# Editing a nanobody against pyridoxamine 5'-phosphate oxidase

A single tryptophan, carried on a loop, stood out among the leucines, prolines and charged residues of the site examined on *Actinopolymorpha* pyridoxamine 5'-phosphate oxidase. All structures and binding effects described here were computed, and only experiments could confirm them.

Target sequence: MYDALTVEVLDRSECEKYLRERLLGRVVFVDSLMLAVHPVRYAVEGNYILFRTPHGAKLRAAAQRKMLAFETDHIDPGTGHGWSVVASGYAEHVTEPYEIQRLSDMVPILWSPAEGTDLVRLFIDILQGRRYRA

Starting nanobody: QVQLVESGGGSVQPGESLRLSCQASGRISDLHNVAWYRQAPGKQRELVARIYKSGTTTYGDSAWGRFTISRDNTRNTVYLQMTSLNVEDTAVYYCNGVADVPSDPLGFKEYWGRGTQVTVSS

Predicted starting complex, target first:
Amino acid sequence: MYDALTVEVLDRSECEKYLRERLLGRVVFVDSLMLAVHPVRYAVEGNYILFRTPHGAKLRAAAQRKMLAFETDHIDPGTGHGWSVVASGYAEHVTEPYEIQRLSDMVPILWSPAEGTDLVRLFIDILQGRRYRA
Amino acid sequence: QVQLVESGGGSVQPGESLRLSCQASGRISDLHNVAWYRQAPGKQRELVARIYKSGTTTYGDSAWGRFTISRDNTRNTVYLQMTSLNVEDTAVYYCNGVADVPSDPLGFKEYWGRGTQVTVSS
Repeated sequence: MYDALTVEVLDRSECEKYLRERLLGRVVFVDSLMLAVHPVRYAVEGNYILFRTPHGAKLRAAAQRKMLAFETDHIDPGTGHGWSVVASGYAEHVTEPYEIQRLSDMVPILWSPAEGTDLVRLFIDILQGRRYRA
Repeated sequence: QVQLVESGGGSVQPGESLRLSCQASGRISDLHNVAWYRQAPGKQRELVARIYKSGTTTYGDSAWGRFTISRDNTRNTVYLQMTSLNVEDTAVYYCNGVADVPSDPLGFKEYWGRGTQVTVSS
């Protein structure tokens, strides 16, 4: 008997465990009336997702304290097994020198500063996830 | 290429302590971070502790106040000191390392050890 693809809804604790397993995700935000999706290297510190962003569009979103989404996943294309997690909340630009120094190791600066030097933290207000079994 | 080898696992009684070691084939101080994860049968794998190149550490919820991660660059080893062990700590413990590799398309590479079994039973 084939099992159909099953989808489990994850609780917050399960989502938090998955968030700490990956290094890459996507930030989704509104920029000048358009949706933007940017791949980012990220880390989790407390109830925050940390990432770096190019100066301008993402800094503007962080300065306005707009709602952002963040998504990360791991799905094996051969089996269909995997999971996805989406976080939603408000982001802020990290500007305090002590916080910048403390947090910088967790998300390294890309070799090109024009691609993303501003450290941003997203407070995880809503956290939703699913697990997929083939 | 980096190989990570865990050791120090075994069987202990509740309340006892155990120290796990993770040794790297390259210089462990060159890794961006090294972490311990664990997975019990039928359970989700979870972060136990992580140490960054600078010495900054982060801990998962399961380790709160009982476990300590440390690095000894002279011995090229990252340790997980576990105290006040209980039955829920029974799991395979895995070492994980991340190296920054600027020439890689993603800018980094991730390495996993094979794991070491920790069993807590009376």

Residues are numbered sequentially along each chain, not by an antibody scheme.

## Y52L

Leucine replaced the nanobody's CDR2 residue Y52, which rested against target D105 and M106. The edit was predicted to diminish binding sharply relative to the starting design. No reliable pose emerged, but leucine may have been too short to cover this helical patch.

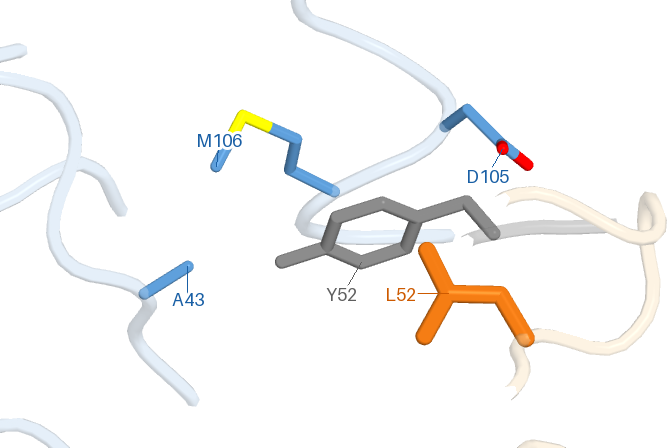
Y52L near target D105 and M106, with the old side chain gray, the new one orange and target residues blue. Here and below, any dashes link polar atoms that lie close in one sampled model; only those that persist from model to model count as bonds in the text.

## Y52W

The same tyrosine was next exchanged for tryptophan. This candidate greatly underperformed in silico and could not be placed with confidence. Since both smaller and larger side chains fared poorly, the position probably depended on tyrosine's particular shape.

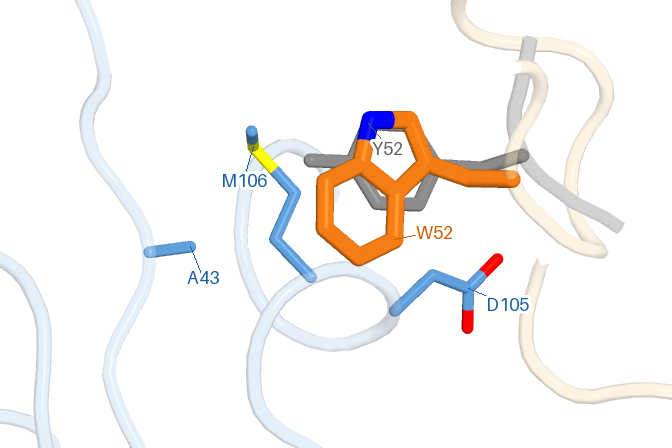
Y52W beside target A43, D105 and M106.

## S54N

Asparagine replaced CDR2 residue S54, which hydrogen-bonded to target D105 through both backbone and side chain. The modelled interaction became much weaker. The pose was uncertain, though a larger side chain may have crowded the loop's approach to D105.

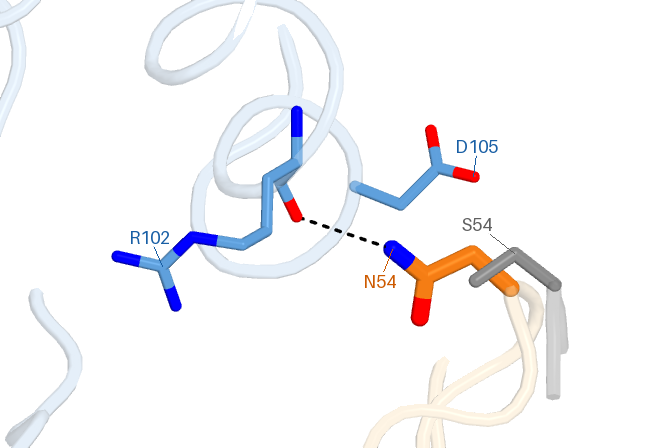
S54N with target R102 and D105.

## D100S

In CDR3, D100 formed a salt bridge with target R41 and was changed to serine. The predicted effect was strongly negative. No dependable pose remained, plausibly because a neutral serine could not balance the arginine's charge.

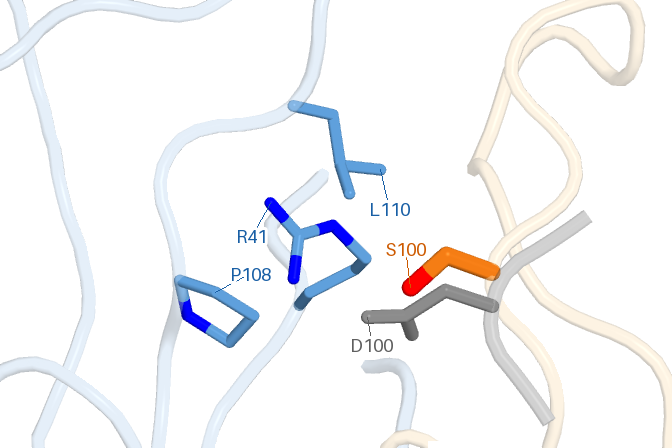
D100S near target R41, P108 and L110.

## F108D

Aspartate replaced CDR3 residue F108, whose ring lay against target L23, L24 and R41. The candidate was predicted to bind more weakly. Of those partners, D108 retained only L23. New contacts elsewhere apparently did not offset losing the ring and placing a charge beside leucines.

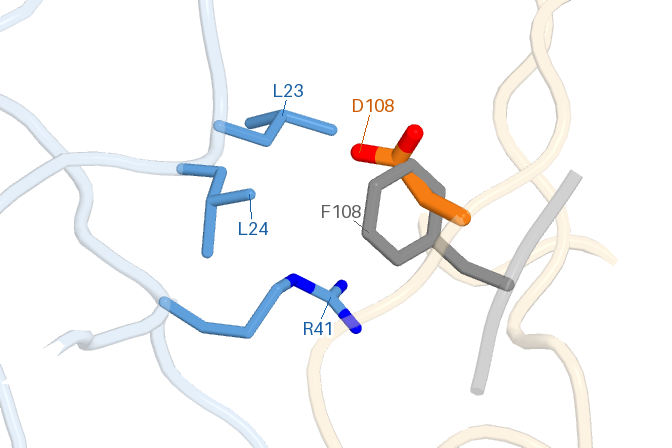
F108D alongside target L23, L24 and R41.

## H32F

CDR1 residue H32 hydrogen-bonded to target R41 and the D105 backbone, and touched M106 and P108. Changing it to phenylalanine left predicted binding essentially unchanged, and the edit was not kept. F32 lost both hydrogen bonds but lay against D105, M106 and P108, suggesting that ring packing could compensate.

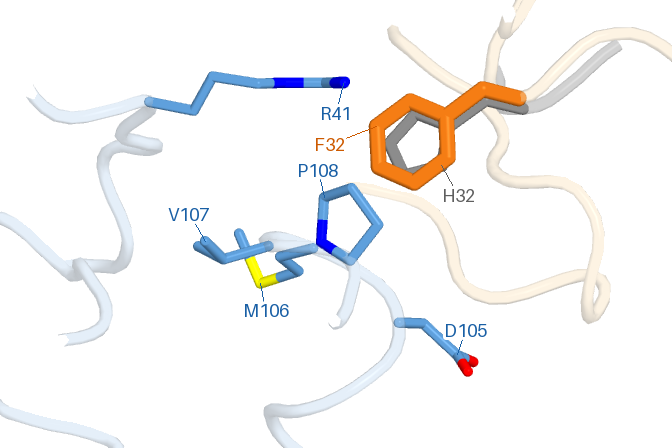
H32F among target R41, D105, M106 and P108.

## H32N

Asparagine then replaced the same histidine, and the modelled interaction became far weaker. N32 preserved both hydrogen bonds but lost contact with target M106 and P108, while several framework contacts shifted. Together with H32F, this implied that the ring mattered more than the hydrogen bonds.

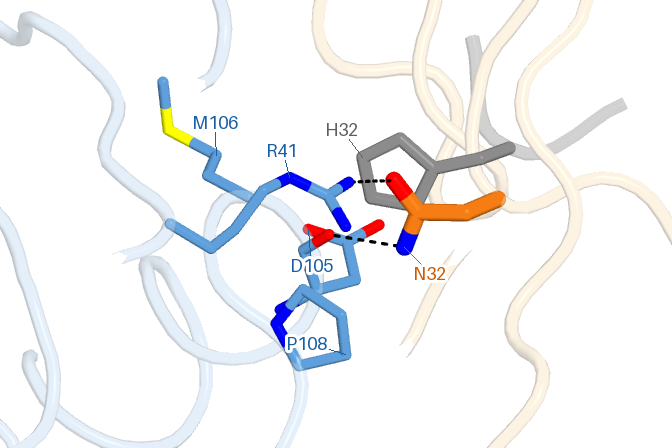
H32N with target R41, D105, M106 and P108.

## H32Y/T58I/L106F

Still on the starting design, H32 became tyrosine, CDR2 residue T58 became isoleucine, and CDR3 residue L106 became phenylalanine. The latter two had only grazed target M106 and L24, respectively. The combination was predicted to boost binding and became the best design so far.

Y32 hydrogen-bonded to the target's M106 backbone and touched P108, while I58 settled against M106. F106 reached target L24, P39, V40, L110 and W111. Broader hydrophobic contact probably helped, although this candidate alone could not separate the three contributions.

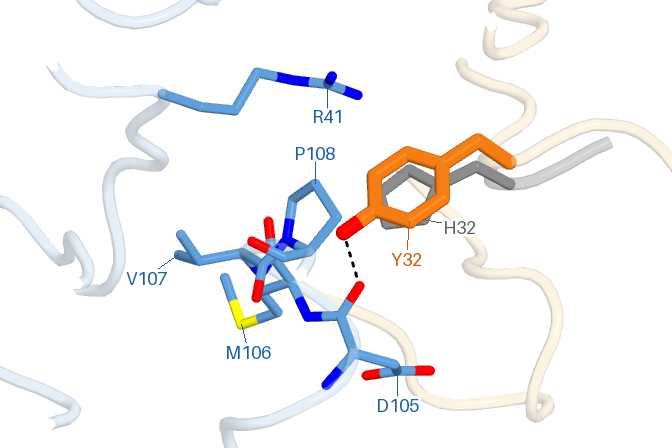
H32Y near target R41, M106 and P108.

## F106Y/G107F/F108I

Three consecutive CDR3 residues were edited together. F106 had occupied the patch around target P39 and W111, G107 had brushed R41, and F108 had covered L23 and L24. The candidate heavily underperformed the best design so far in silico. Its placement was unreliable, so the effects of an added hydroxyl, a lost glycine and a lost ring could not be distinguished.

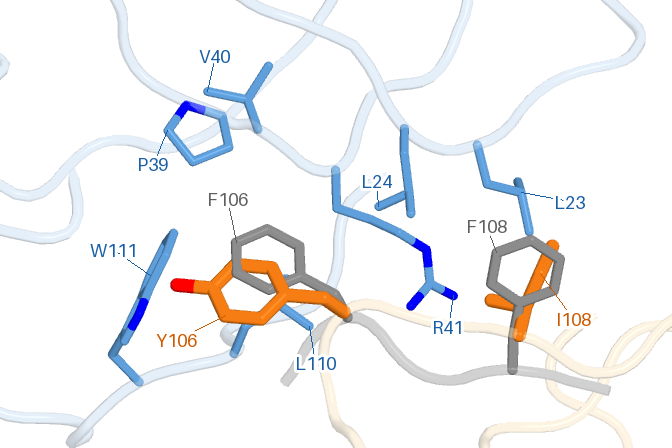
F106Y and F108I superimposed on the earlier pose, near target L23, L24, P39 and W111.

## F106L

Nanobody F106, with its contacts spanning target L24 to W111, was returned to leucine while Y32 and I58 stayed. The reversal was predicted to diminish binding greatly and left no trustworthy pose. It isolated the value of phenylalanine in this background, where the ring likely filled hydrophobic space beyond leucine's reach.

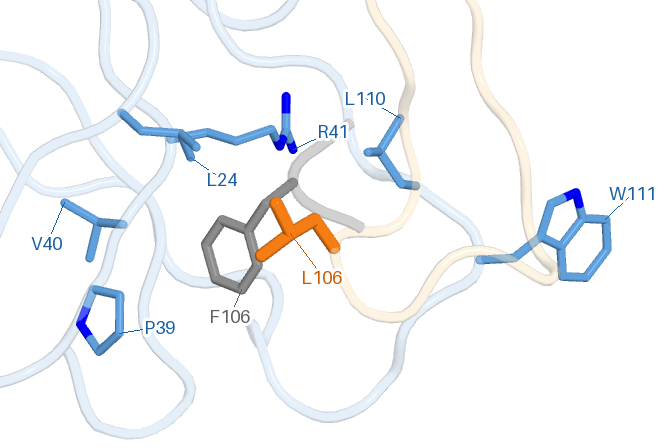
F106L with target L24, P39, V40, L110 and W111.

## N33F

Phenylalanine replaced CDR1 residue N33, which had no consistent target contact. The candidate was predicted to bind more tightly, and the edit was carried forward. F33 met target L23, probably enlarging the nonpolar cluster that nanobody V98 and F108 already formed around it.

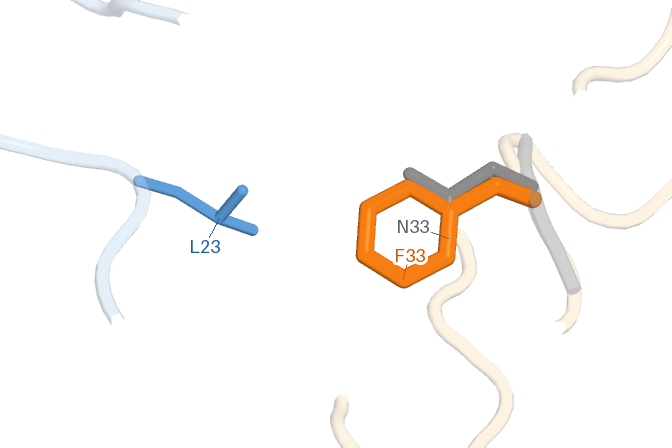
N33F beside target L23.

## V98M

CDR3 residue V98, which touched target L23, was changed to methionine. The predicted effect was strongly negative. M98 still touched L23, and nanobody Y32 gained contact with target R41, so the contacts did not explain the decline.

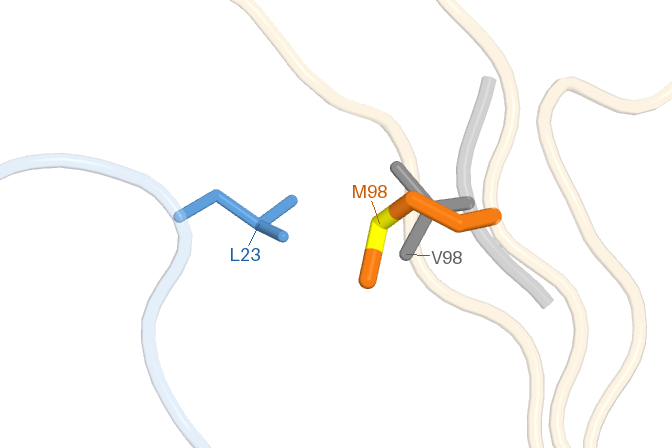
V98M beside target L23.

## R50Q/G55L/T56R

This candidate altered three CDR2 residues. R50 had hydrogen-bonded to the target's R20 backbone, G55 had skimmed D105, and T56 had lightly touched R102 and D105. The modelled interaction became much weaker, with no well-defined pose. A lost hydrogen bond, a crowded turn or repulsion from target R102 could each have contributed.

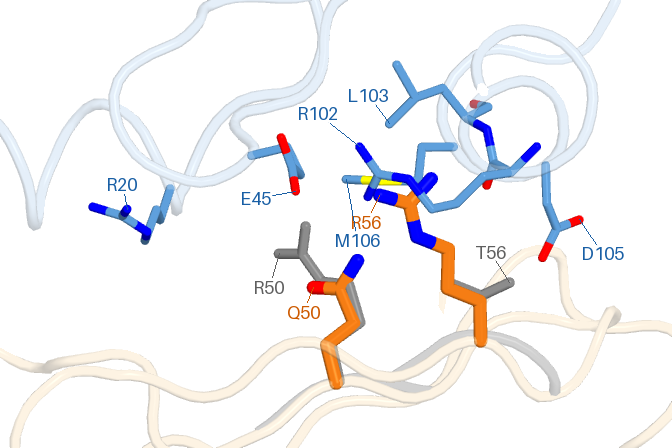
T56R and R50Q overlaid on the earlier pose, with target R20, R102 and D105.

## S54G

Glycine replaced nanobody S54, removing the hydroxyl that bonded to target D105. The candidate outperformed the best design so far in silico and took its place. G54 kept its backbone hydrogen bond to D105, and the backbones of G55 and T56 now bonded to it too. Glycine probably let the turn close around the aspartate, consistent with the opposite result for the bulkier asparagine.

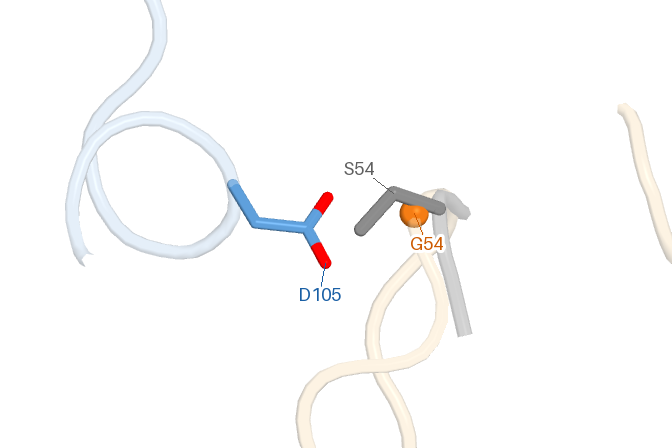
S54G next to target D105.

## Y52I/G55E/D100R

These edits spanned CDR2 and CDR3. Y52 had rested on target D105 and M106, G55 had bonded to D105 through its backbone, and D100 had paired with R41 and touched L110. The candidate was predicted to bind far more weakly. No convincing pose was found; like charges near target D105 and R41 were plausible causes, as was the missing tyrosine, but none was isolated.

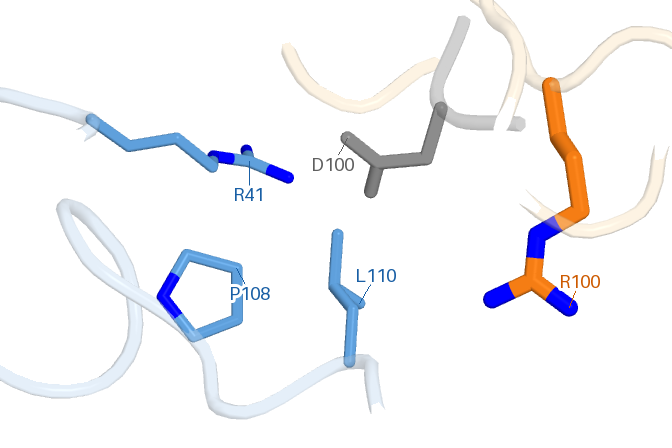
D100R mapped onto the earlier pose, near target R41, P108 and L110.

## H32Y/N33F/S54G/T58I/L106F

The best design overall carried these five edits. It was predicted to bind far more tightly than the starting nanobody, and its interface was modelled with confidence.

Final nanobody: QVQLVESGGGSVQPGESLRLSCQASGRISDLYFVAWYRQAPGKQRELVARIYKGGTTIYGDSAWGRFTISRDNTRNTVYLQMTSLNVEDTAVYYCNGVADVPSDPFGFKEYWGRGTQVTVSS

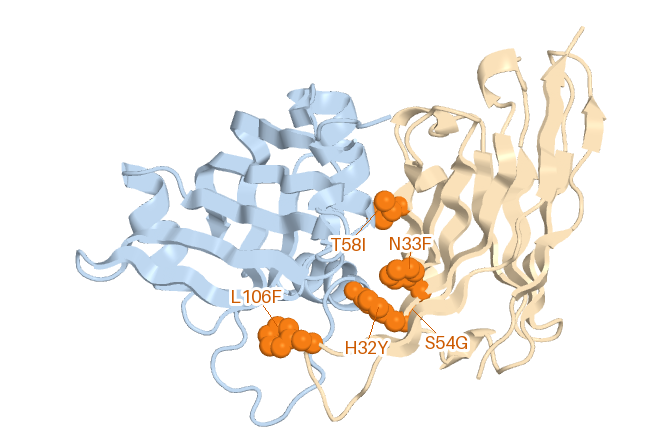
The final complex, with the target pale blue, the nanobody pale orange and side chains that differ from the start as orange spheres.

The predictions favored a binder that covered the target's nonpolar patches with rings. Nanobody F33 and F108, with the compact V98, surrounded target L23, while F106 lay on L24, P39 and V40. Nanobody Y32, Y52 and I58 gathered around target M106, although the individual benefits of Y32 and I58 were never established.

At the polar positions, the predictions favored aspartate at 100 opposite target R41, and a glycine-rich turn at 54–56 offering backbone hydrogen bonds to target D105. Framework residues Y37 and Q44 through L47 met the target helix spanning E14 to E21, but were never edited. The changes to avoid, by these predictions, were losing the ring at 32 or 106, resizing Y52, enlarging residue 54 or 98, removing the negative charge at 100, and introducing one at 108.